The target was a DUF1851 domain-containing protein from Stenotrophomonas.

Target sequence: MIDANTNHQMIPSTIHVQGLGELHIVGDRDTGWFAQGHLPAGDGTFFSIQMSEDGQLMAGVGFVMEQLSKLPVLQQYALDHLAAHFPVEASSGEGPLASEPEITFWELERWSMLFAEGRLPICYPYGVLVDFIGLTPVGYQDLSDAEEI

Starting minibinder sequence: PPETFEELLERLKREYRRVFVFHDDDGEIRILATRLDSNGNLVAFIYTAEGELELPFPRSPETAERWLRR

In silico complex, binder last:
């Protein structure tokens, strides 16, 4: 925690990033900071980029832009990964297995899609998270057993 | 000395509006913590059992509220 008596580390409330536009910075010293925005096309897909303690984006802007430009393909890779783990649900019903992705970029080439909706029961109540390294889904997180404390 | 899991949960309950516990696909404990940002948007964070932040997943208050009622 930065000492309130001596100096505050000033993180601006927004930053402009060429290629990504104006991003809004959220978080705080205790939880860390994230730069957040929406894709201008389609339904305005939400994305976040983790920031370092120095206020720098931890993922390369070129990498971020590349993944976002390929989002429909990468979303299908995530859905295929989920279908392999939930084949009964994948073979039945209408609509996408998971939908309304929210994107988070961590450091280097680590990033995630959080699907807020879908046919999979594990999309509720908090979504299902698919983890990527580069172009490859490497795992998922099932949030469905969450209990409020 | 490091914070116990129960102390972590009590701290997060003071810092956040709602706090939930869940397990990842390896069975490891995770914590989902939500609060409002300065613009009134719901922001959610996933923490490890050791208190390390892994992920925000902010949504509009209306969408997040639907999720959290379950």
């Amino acid at each position: 925690m930065i000492d309130a008596n001596t100096n505050h580390q000033m993180i601006p409330s927004t930053i402009h990033v060429q290629g990504l536009g104006e991003l809004h910075i959220v978080g705080d010293r205790d939880t860390g900071w994230f730069a957040q925005g929406h894709l201008p096309a389609g339904d305005g897909t939400f994305f976040s980029i983790q920031m370092s303690e120095d206020g720098q984006l931890m993922a390369g802007v070129g990498f971020v832009m590349e993944q976002l430009s390929k989002l429909p393909v990468l979303q299908q890779y995530a859905l295929d990964h989920l279908a392999a783990h939930f084949p009964v649900e994948a073979s039945s019903g209408e609509g996408p297995l998971a939908s309304e992705p929210e994107i988070t970029f961590w450091e280097l080439e680590r990033w995630s899609m959080l699907f807020a909706e879908g046919r999979l029961p594990i999309c509720y109540p908090y979504g299902v998270l698919v983890d990527f390294i580069g172009l490859t889904p490497v795992g998922y997180q099932d949030l469905s057993d969450a209990e409020e404390i | 000395p490091p914070e116990t899991f129960e102390e972590l949960l009590e701290r997060l309950k003071r810092e956040y509006r709602r706090v939930f516990v869940f397990h990842d696909d390896d069975g490891e404990i995770r914590i989902l913590a939500t609060r409002l940002d300065s613009n009134g948007n719901l922001v959610a964070f996933i923490y490890t059992a050791e208190g390390e932040l892994e992920l925000p997943f902010p949504r509009s208050p209306e969408t997040a509220e639907r999720w959290l009622r379950r």

All structures and outcomes here were computed predictions, not laboratory measurements.

## Candidate 1: D25->S

The binder's D25, in a loop, rested against target Y140. The predicted binding call for D25->S was no change. Serine kept that contact and added hydrogen bonds to the backbone of Y140, apparently too little to matter alone. The starting design remained the parent sequence, the best so far and the basis for the next candidate.

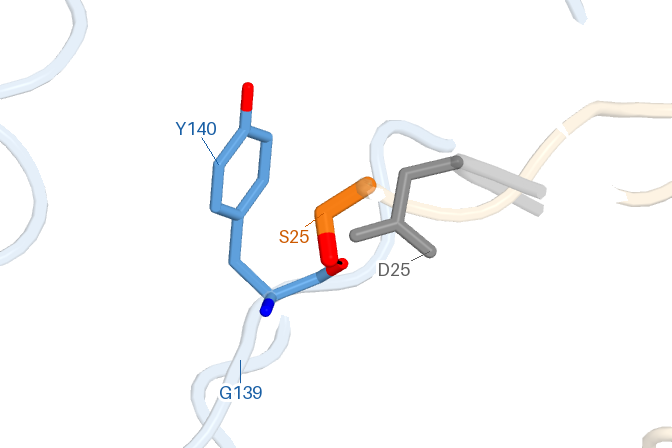
D25->S beside target G139 and Y140, with the old side chain in gray, the new one in orange and target residues in blue. In every panel, a dashed line is a polar contact in that particular model; the text counts only contacts that most of the models share.

## Candidate 2: R35->Y

R35, on the binder's second strand, formed a salt bridge with target D28. R35->Y probably made no difference to modelled binding and was not kept. Tyrosine lay against target T31, and binder W67 gained a hydrogen bond to the backbone of target Y126. These contacts may have offset the lost charge pair.

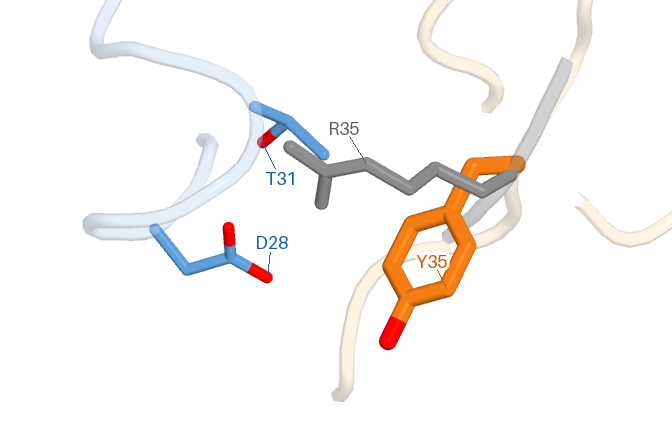
R35->Y with target D28 and T31.

## Candidate 3: R18->Y

R18, on the binder's first strand, lay along target E148 and formed a salt bridge with it. In the prediction, R18->Y underperformed the parent sequence. The variant could not be placed reliably on the target. Tyrosine lacks the positive charge that paired with the glutamate, so that pair may have helped position the strand.

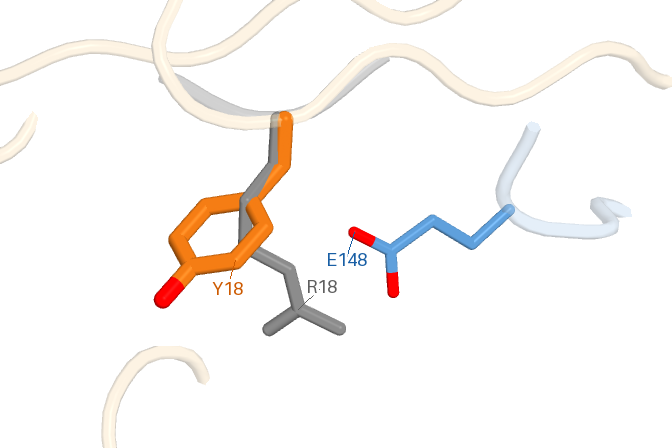
R18->Y with target E148.

## Candidate 4: Y16->R

The binder's loop residue Y16 only grazed target T31. Under Y16->R, interaction with the target was predicted to be disfavoured. No dependable binding arrangement emerged, and so faint an original contact did not explain the loss.

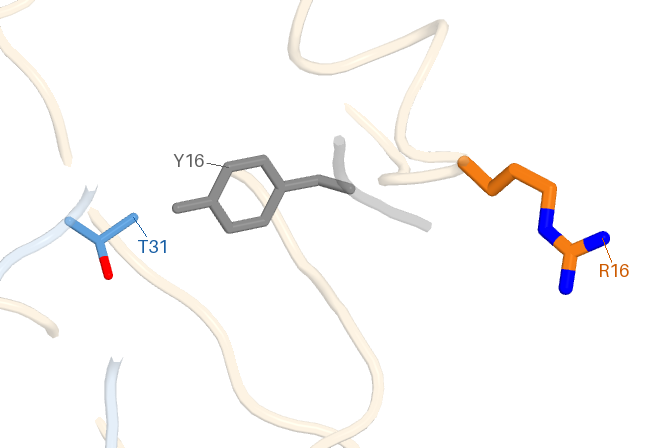
Y16->R with target T31.

## Candidate 5: L9->T

L9, in the binder's first helix, touched I149, the target's last residue. L9->T left the binder neither more nor less potent in predicted binding and was not carried forward. Threonine still reached I149, suggesting that this contact did not need leucine's full hydrophobic bulk.

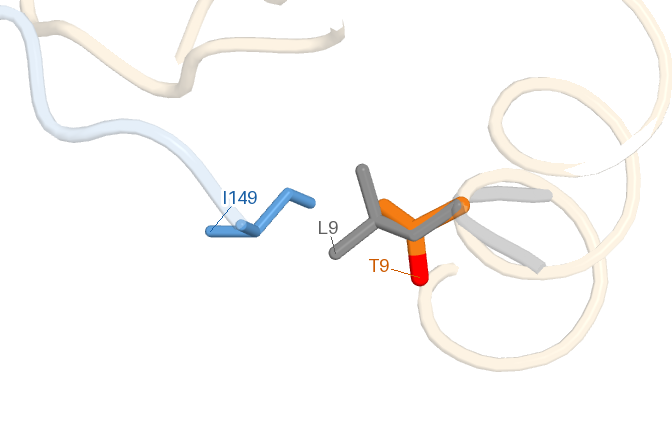
L9->T with target I149.

## Candidate 6: F20->S + R35->K + L68->S

On the binder's first strand, F20 contacted target Y126, A146, E147 and E148. Binder R35 paired with target D28, while L68 in the second helix had no steady partner. The computed call for the three replacements was no change, and the parent sequence stayed.

Serine retained only A146 and E147, lysine just brushed target D30, and position 68 still had no steady contact. Elsewhere, binder R18 gained a hydrogen bond to target Y126, and binder R70 bonded to the backbone of target A116 and paired with E117. These polar contacts may have compensated for the missing ring.

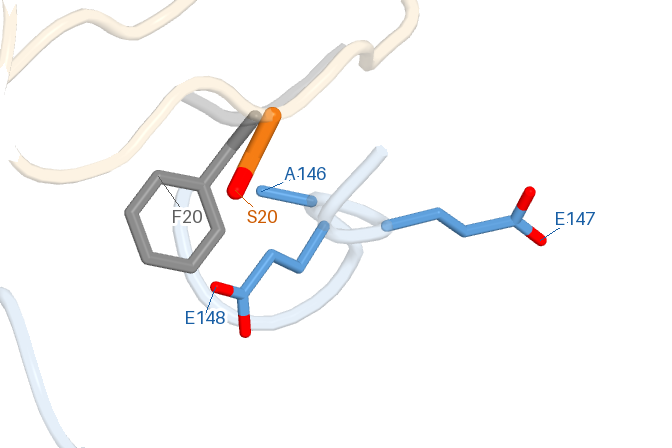
F20->S with target A146, E147 and E148.

## Candidate 7: R35->H

This replacement again removed the binder arginine that paired with target D28. R35->H was predicted to make little difference to binding and was not kept. Histidine, like tyrosine, settled against target T31, which suggested that the salt bridge was dispensable.

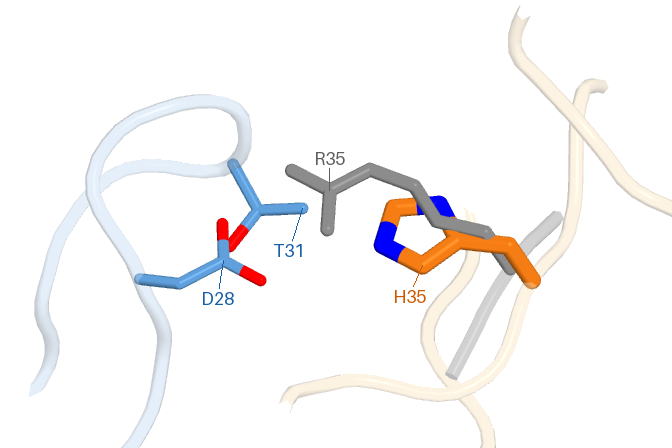
R35->H with target D28 and T31.

## Candidate 8: D25->S + R59->L + W67->R

Binder D25 touched target Y140, loop residue R59 formed a salt bridge with target E102, and W67 in the second helix leaned on target Y126. As modelled, this set matched the parent sequence and did not replace it.

Serine added a hydrogen bond to the Y140 backbone, while leucine only skimmed target Q36, F46, E102 and L114. The new arginine paired with target E117, contacted Y124 and hydrogen-bonded to the backbones of A116, C123 and P125. Binder P58 gained target T104, and binder R70 lost P125. Gains and losses may have cancelled.

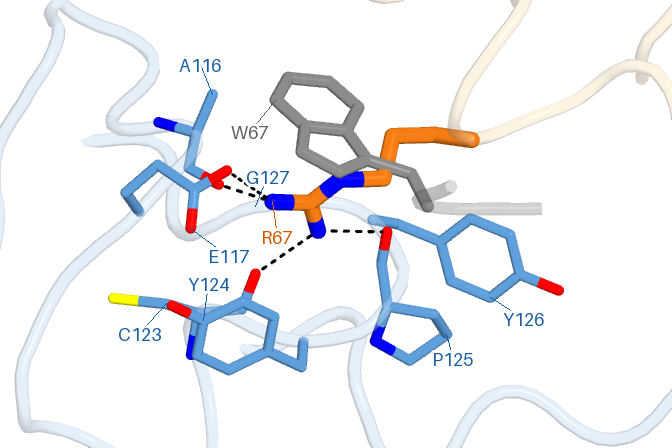
W67->R with target A116, E117 and C123 through G127.

## Candidate 9: W67->R

Here the binder tryptophan beside target Y126 was replaced alone. Under W67->R, the modelled interaction was disfavoured, and the binder's placement became uncertain. Aromatic packing probably mattered here. Since the same replacement was tolerated in candidate 8, one or both of its companions there appeared to have compensated.

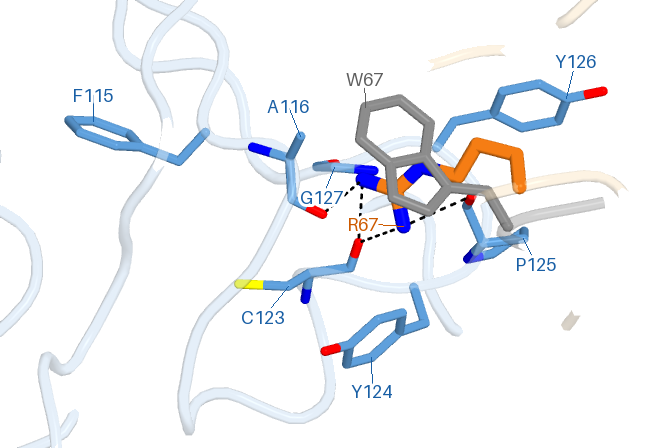
W67->R with target F115, A116 and C123 through G127.

## Candidate 10: R18->Y + V19->A + F57->Y

Binder R18 paired with target E148, and V19 held target I149 through packing and a backbone hydrogen bond. F57, on the binder's fourth strand, touched target L114. The predicted binding call for the set was a loss. No trustworthy complex was obtained. R18->Y had been unfavourable alone and might have sufficed, so the other two replacements could not be judged.

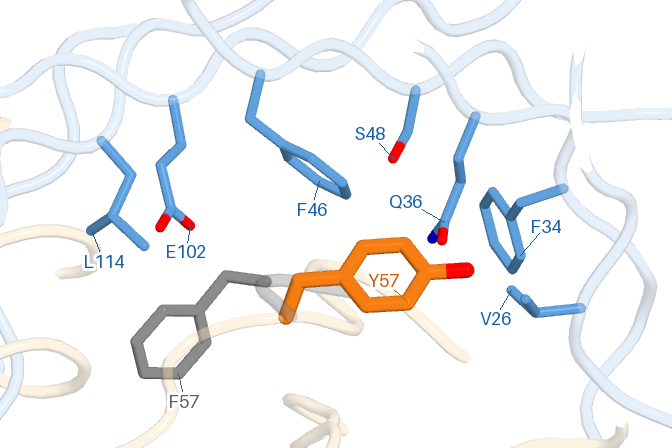
F57->Y with nearby target residues, including F34, F46, E102 and L114.

## Candidate 11: D25->S + R30->K + V43->I

Binder D25 sat against target Y140, R30 on the second strand grazed target Q141, and V43 on the third strand had no lasting target contact. Together, the replacements greatly improved predicted binding, and this candidate became the parent sequence.

Serine and lysine kept much the same contacts as their predecessors, while isoleucine reached target T31 and F34. Binder I46, F57 and P58 gained contacts with target Q141, T104 and S48, respectively, and binder R35 lost its salt bridge. Isoleucine's extra carbon may have filled space beside the F34 ring and helped seat the sheet, but no variant isolated its contribution.

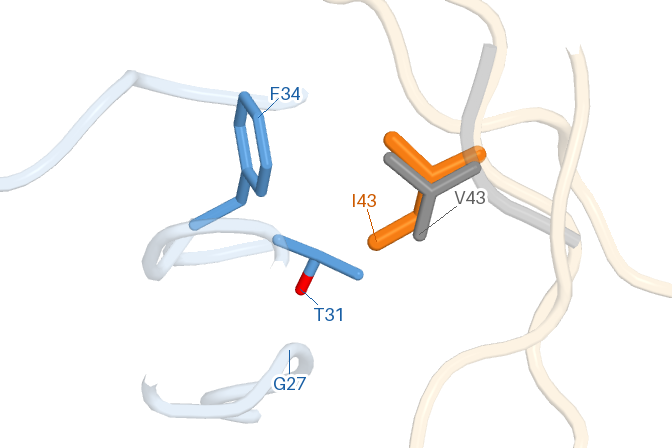
V43->I with target G27, T31 and F34.

## Candidate 12: D37->N + F45->P + R66->A

On the binder's second strand, D37 hydrogen-bonded to the backbone of target G27. F45 on its third strand touched target T31, and R66 in its second helix paired with target E100 and E117. The set fell far below the parent sequence in the prediction, with no reliable docking. Proline lacks a backbone NH and may have disrupted the strand, although removing two charges could also have contributed.

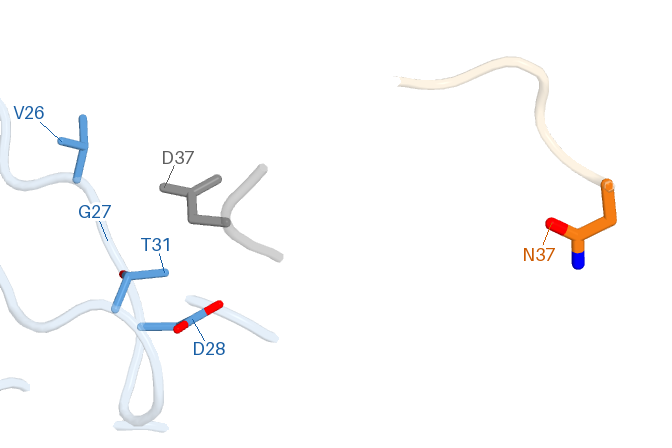
D37->N with target V26, G27, D28 and T31.

## Candidate 13: V19->W + F20->R + I46->R

Binder V19 and F20 lined the target's tail from A146 to I149, with F20 also touching target Y126. I46, on the binder's third strand, met target Q141. Under these replacements, interaction was expected to be strongly disfavoured. The complex had no well-defined arrangement. A bulky ring and two new charges may have been hard to accommodate along these strands, but their effects could not be separated.

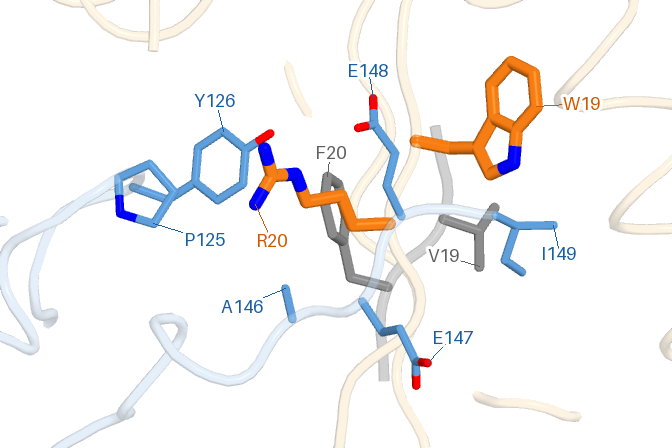
F20->R and V19->W with target P125, Y126 and A146 through I149.

## Candidate 14: S25->Y

The binder's S25, inherited from candidate 11, rested on target Y140. S25->Y made predicted binding neither stronger nor weaker, so serine stayed. Tyrosine touched target G139 as well as Y140, suggesting that this loop had room for a ring but little need of one.

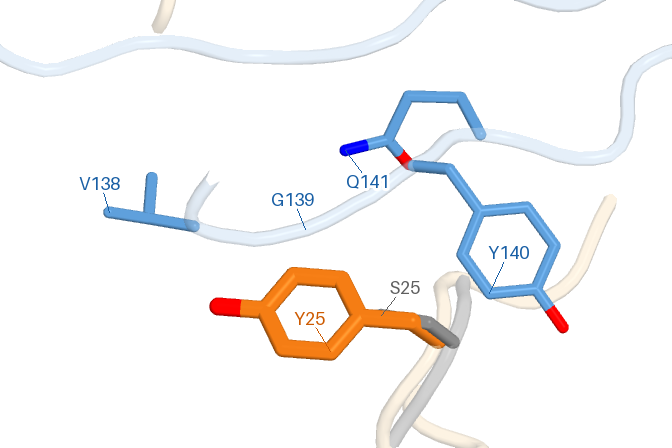
S25->Y with target V138 through Q141.

## Candidate 15: F22->L + D37->P + F57->Y

F22, on the binder's first strand, covered target L143, D145 and A146. Binder D37 bonded to target G27, and binder F57 contacted target T104, L114 and L129. The computed binding call was a large loss.

Leucine lost D145, proline had no steady partner, and tyrosine retained only L129. Binder R35, S38 and N41 also lost contacts with target T31, D28 and V26, respectively. A few contacts formed elsewhere, but thinning three parts of the interface at once probably outweighed them.

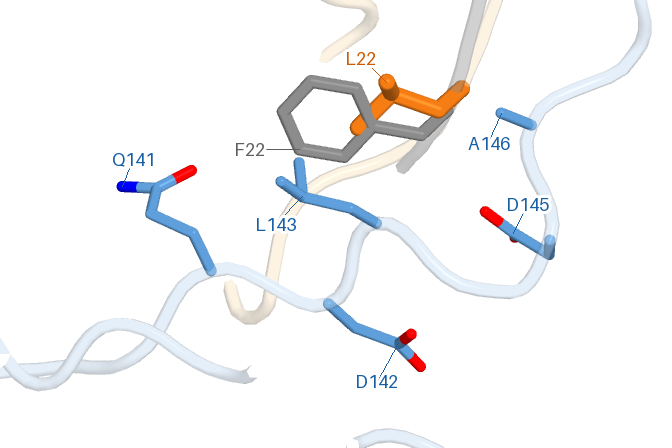
F22->L with target Q141, D142, L143, D145 and A146.

## Candidate 16: F45->L

The ring of binder F45 lay against target T31. F45->L was predicted to impair binding severely. Leucine still touched T31, but binder R35 left that residue to pair with target D28, and binder D37 lost its hold on target G27. New contacts from binder S25 and L32 did not compensate. The ring may have supported the fit against this target loop in a way that a smaller aliphatic side chain could not.

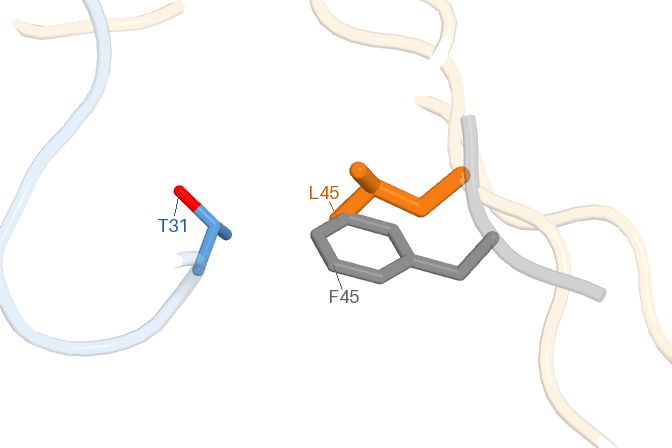
F45->L with target T31.

## Candidate 17: R17->D

R17, on the binder's first strand, made no steady contact with the target. R17->D outperformed the parent sequence in the prediction and was carried forward. Aspartate had no steady target partner either. Binder S25 gained a hydrogen bond to the backbone of target Y140, while binder W67 lost one to target Y126. This exchange did not clearly explain the gain.

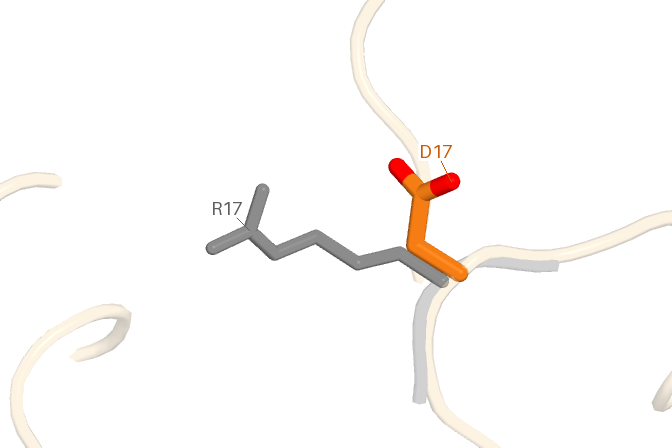
R17->D, with no target residue close enough to be drawn.

## Candidate 18: F57->V

Binder F57 spanned T104, L114 and L129 on the target's strands. Under F57->V, the computed interaction was disfavoured. Valine reached only L129, and binder S38 and L55 lost packing against target D28 and Q141, respectively. The short, branched side chain was probably too small to cover this largely nonpolar patch.

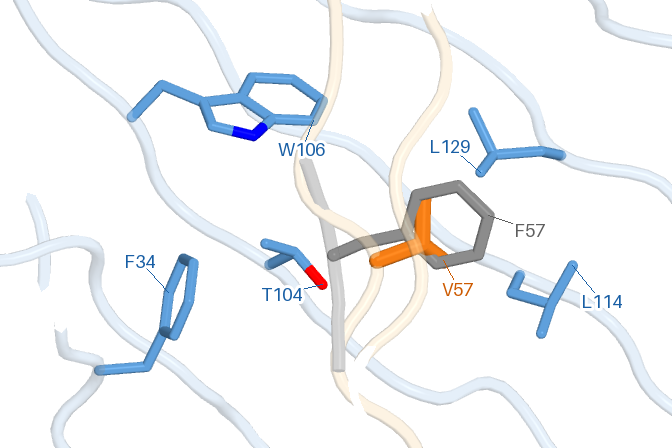
F57->V with target F34, T104, W106, L114 and L129.

## Candidate 19: R59->E

The binder's loop residue R59 formed a salt bridge with target E102 and touched target L114. R59->E rendered the binder far more potent in predicted binding and was kept.

Glutamate only brushed target Q36, F46, E102 and L114. Elsewhere, binder H23 gained a backbone hydrogen bond with target D142, and binder S25 and P61 reached target G139 and F46, respectively. Binder I43 and T63 lost packing against target F34 and E102, and binder R66 lost its salt bridge to target E100. Removing arginine may have let the binder settle differently. That would also fit the possible compensation by R59->L in candidate 8, so the negative charge itself was not shown to be necessary.

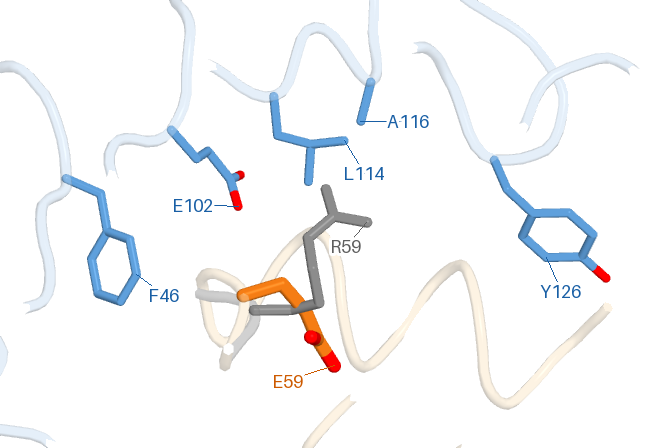
R59->E with target F46, E102, L114, A116 and Y126.

## The resulting design

Candidate 19 was the best overall and ranked far above the start in predicted binding. It carried R17->D + D25->S + R30->K + V43->I + R59->E, and its interface was modelled with confidence.

Final sequence: PPETFEELLERLKREYDRVFVFHDSDGEIKILATRLDSNGNLIAFIYTAEGELELPFPESPETAERWLRR

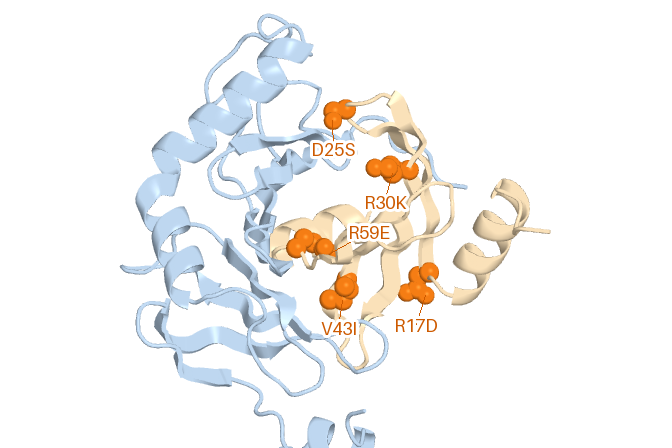
The whole final complex, with the target in pale blue, the binder in pale orange and side chains that differ from the start as orange spheres.

## What the predictions favoured

The predictions favoured a first strand that ran along the target's tail, with binder V19, V21 and H23 making backbone hydrogen bonds to target I149, E147 and D142. Arginine at binder position 18 complemented target E148. Binder F20 and F22 added packing, although serine at 20 was tolerated in one combination.

Three aromatic binder residues were each costly to replace alone: F45 against target T31, F57 on the target sheet around T104, and W67 against target Y126. Binder D37 and S38 held the target loop at G27 and D28. Isoleucine at binder position 43 was favoured as part of a set with S25 and K30. Acidic residues did better than arginine at binder positions 17 and 59, apparently indirectly, while positions 9, 25 and 35 tolerated the single replacements tried.

The predictions argued against shrinking binder F45 or F57, putting tyrosine at 18, or putting arginine at 16 or, on its own, at 67. Combinations that placed proline in the binder's strands, or added bulk and charge at 19, 20 and 46, also fared poorly. Salt bridges had to be judged individually: the one to target E148 appeared worth preserving, whereas those to target D28 and E102 could be given up.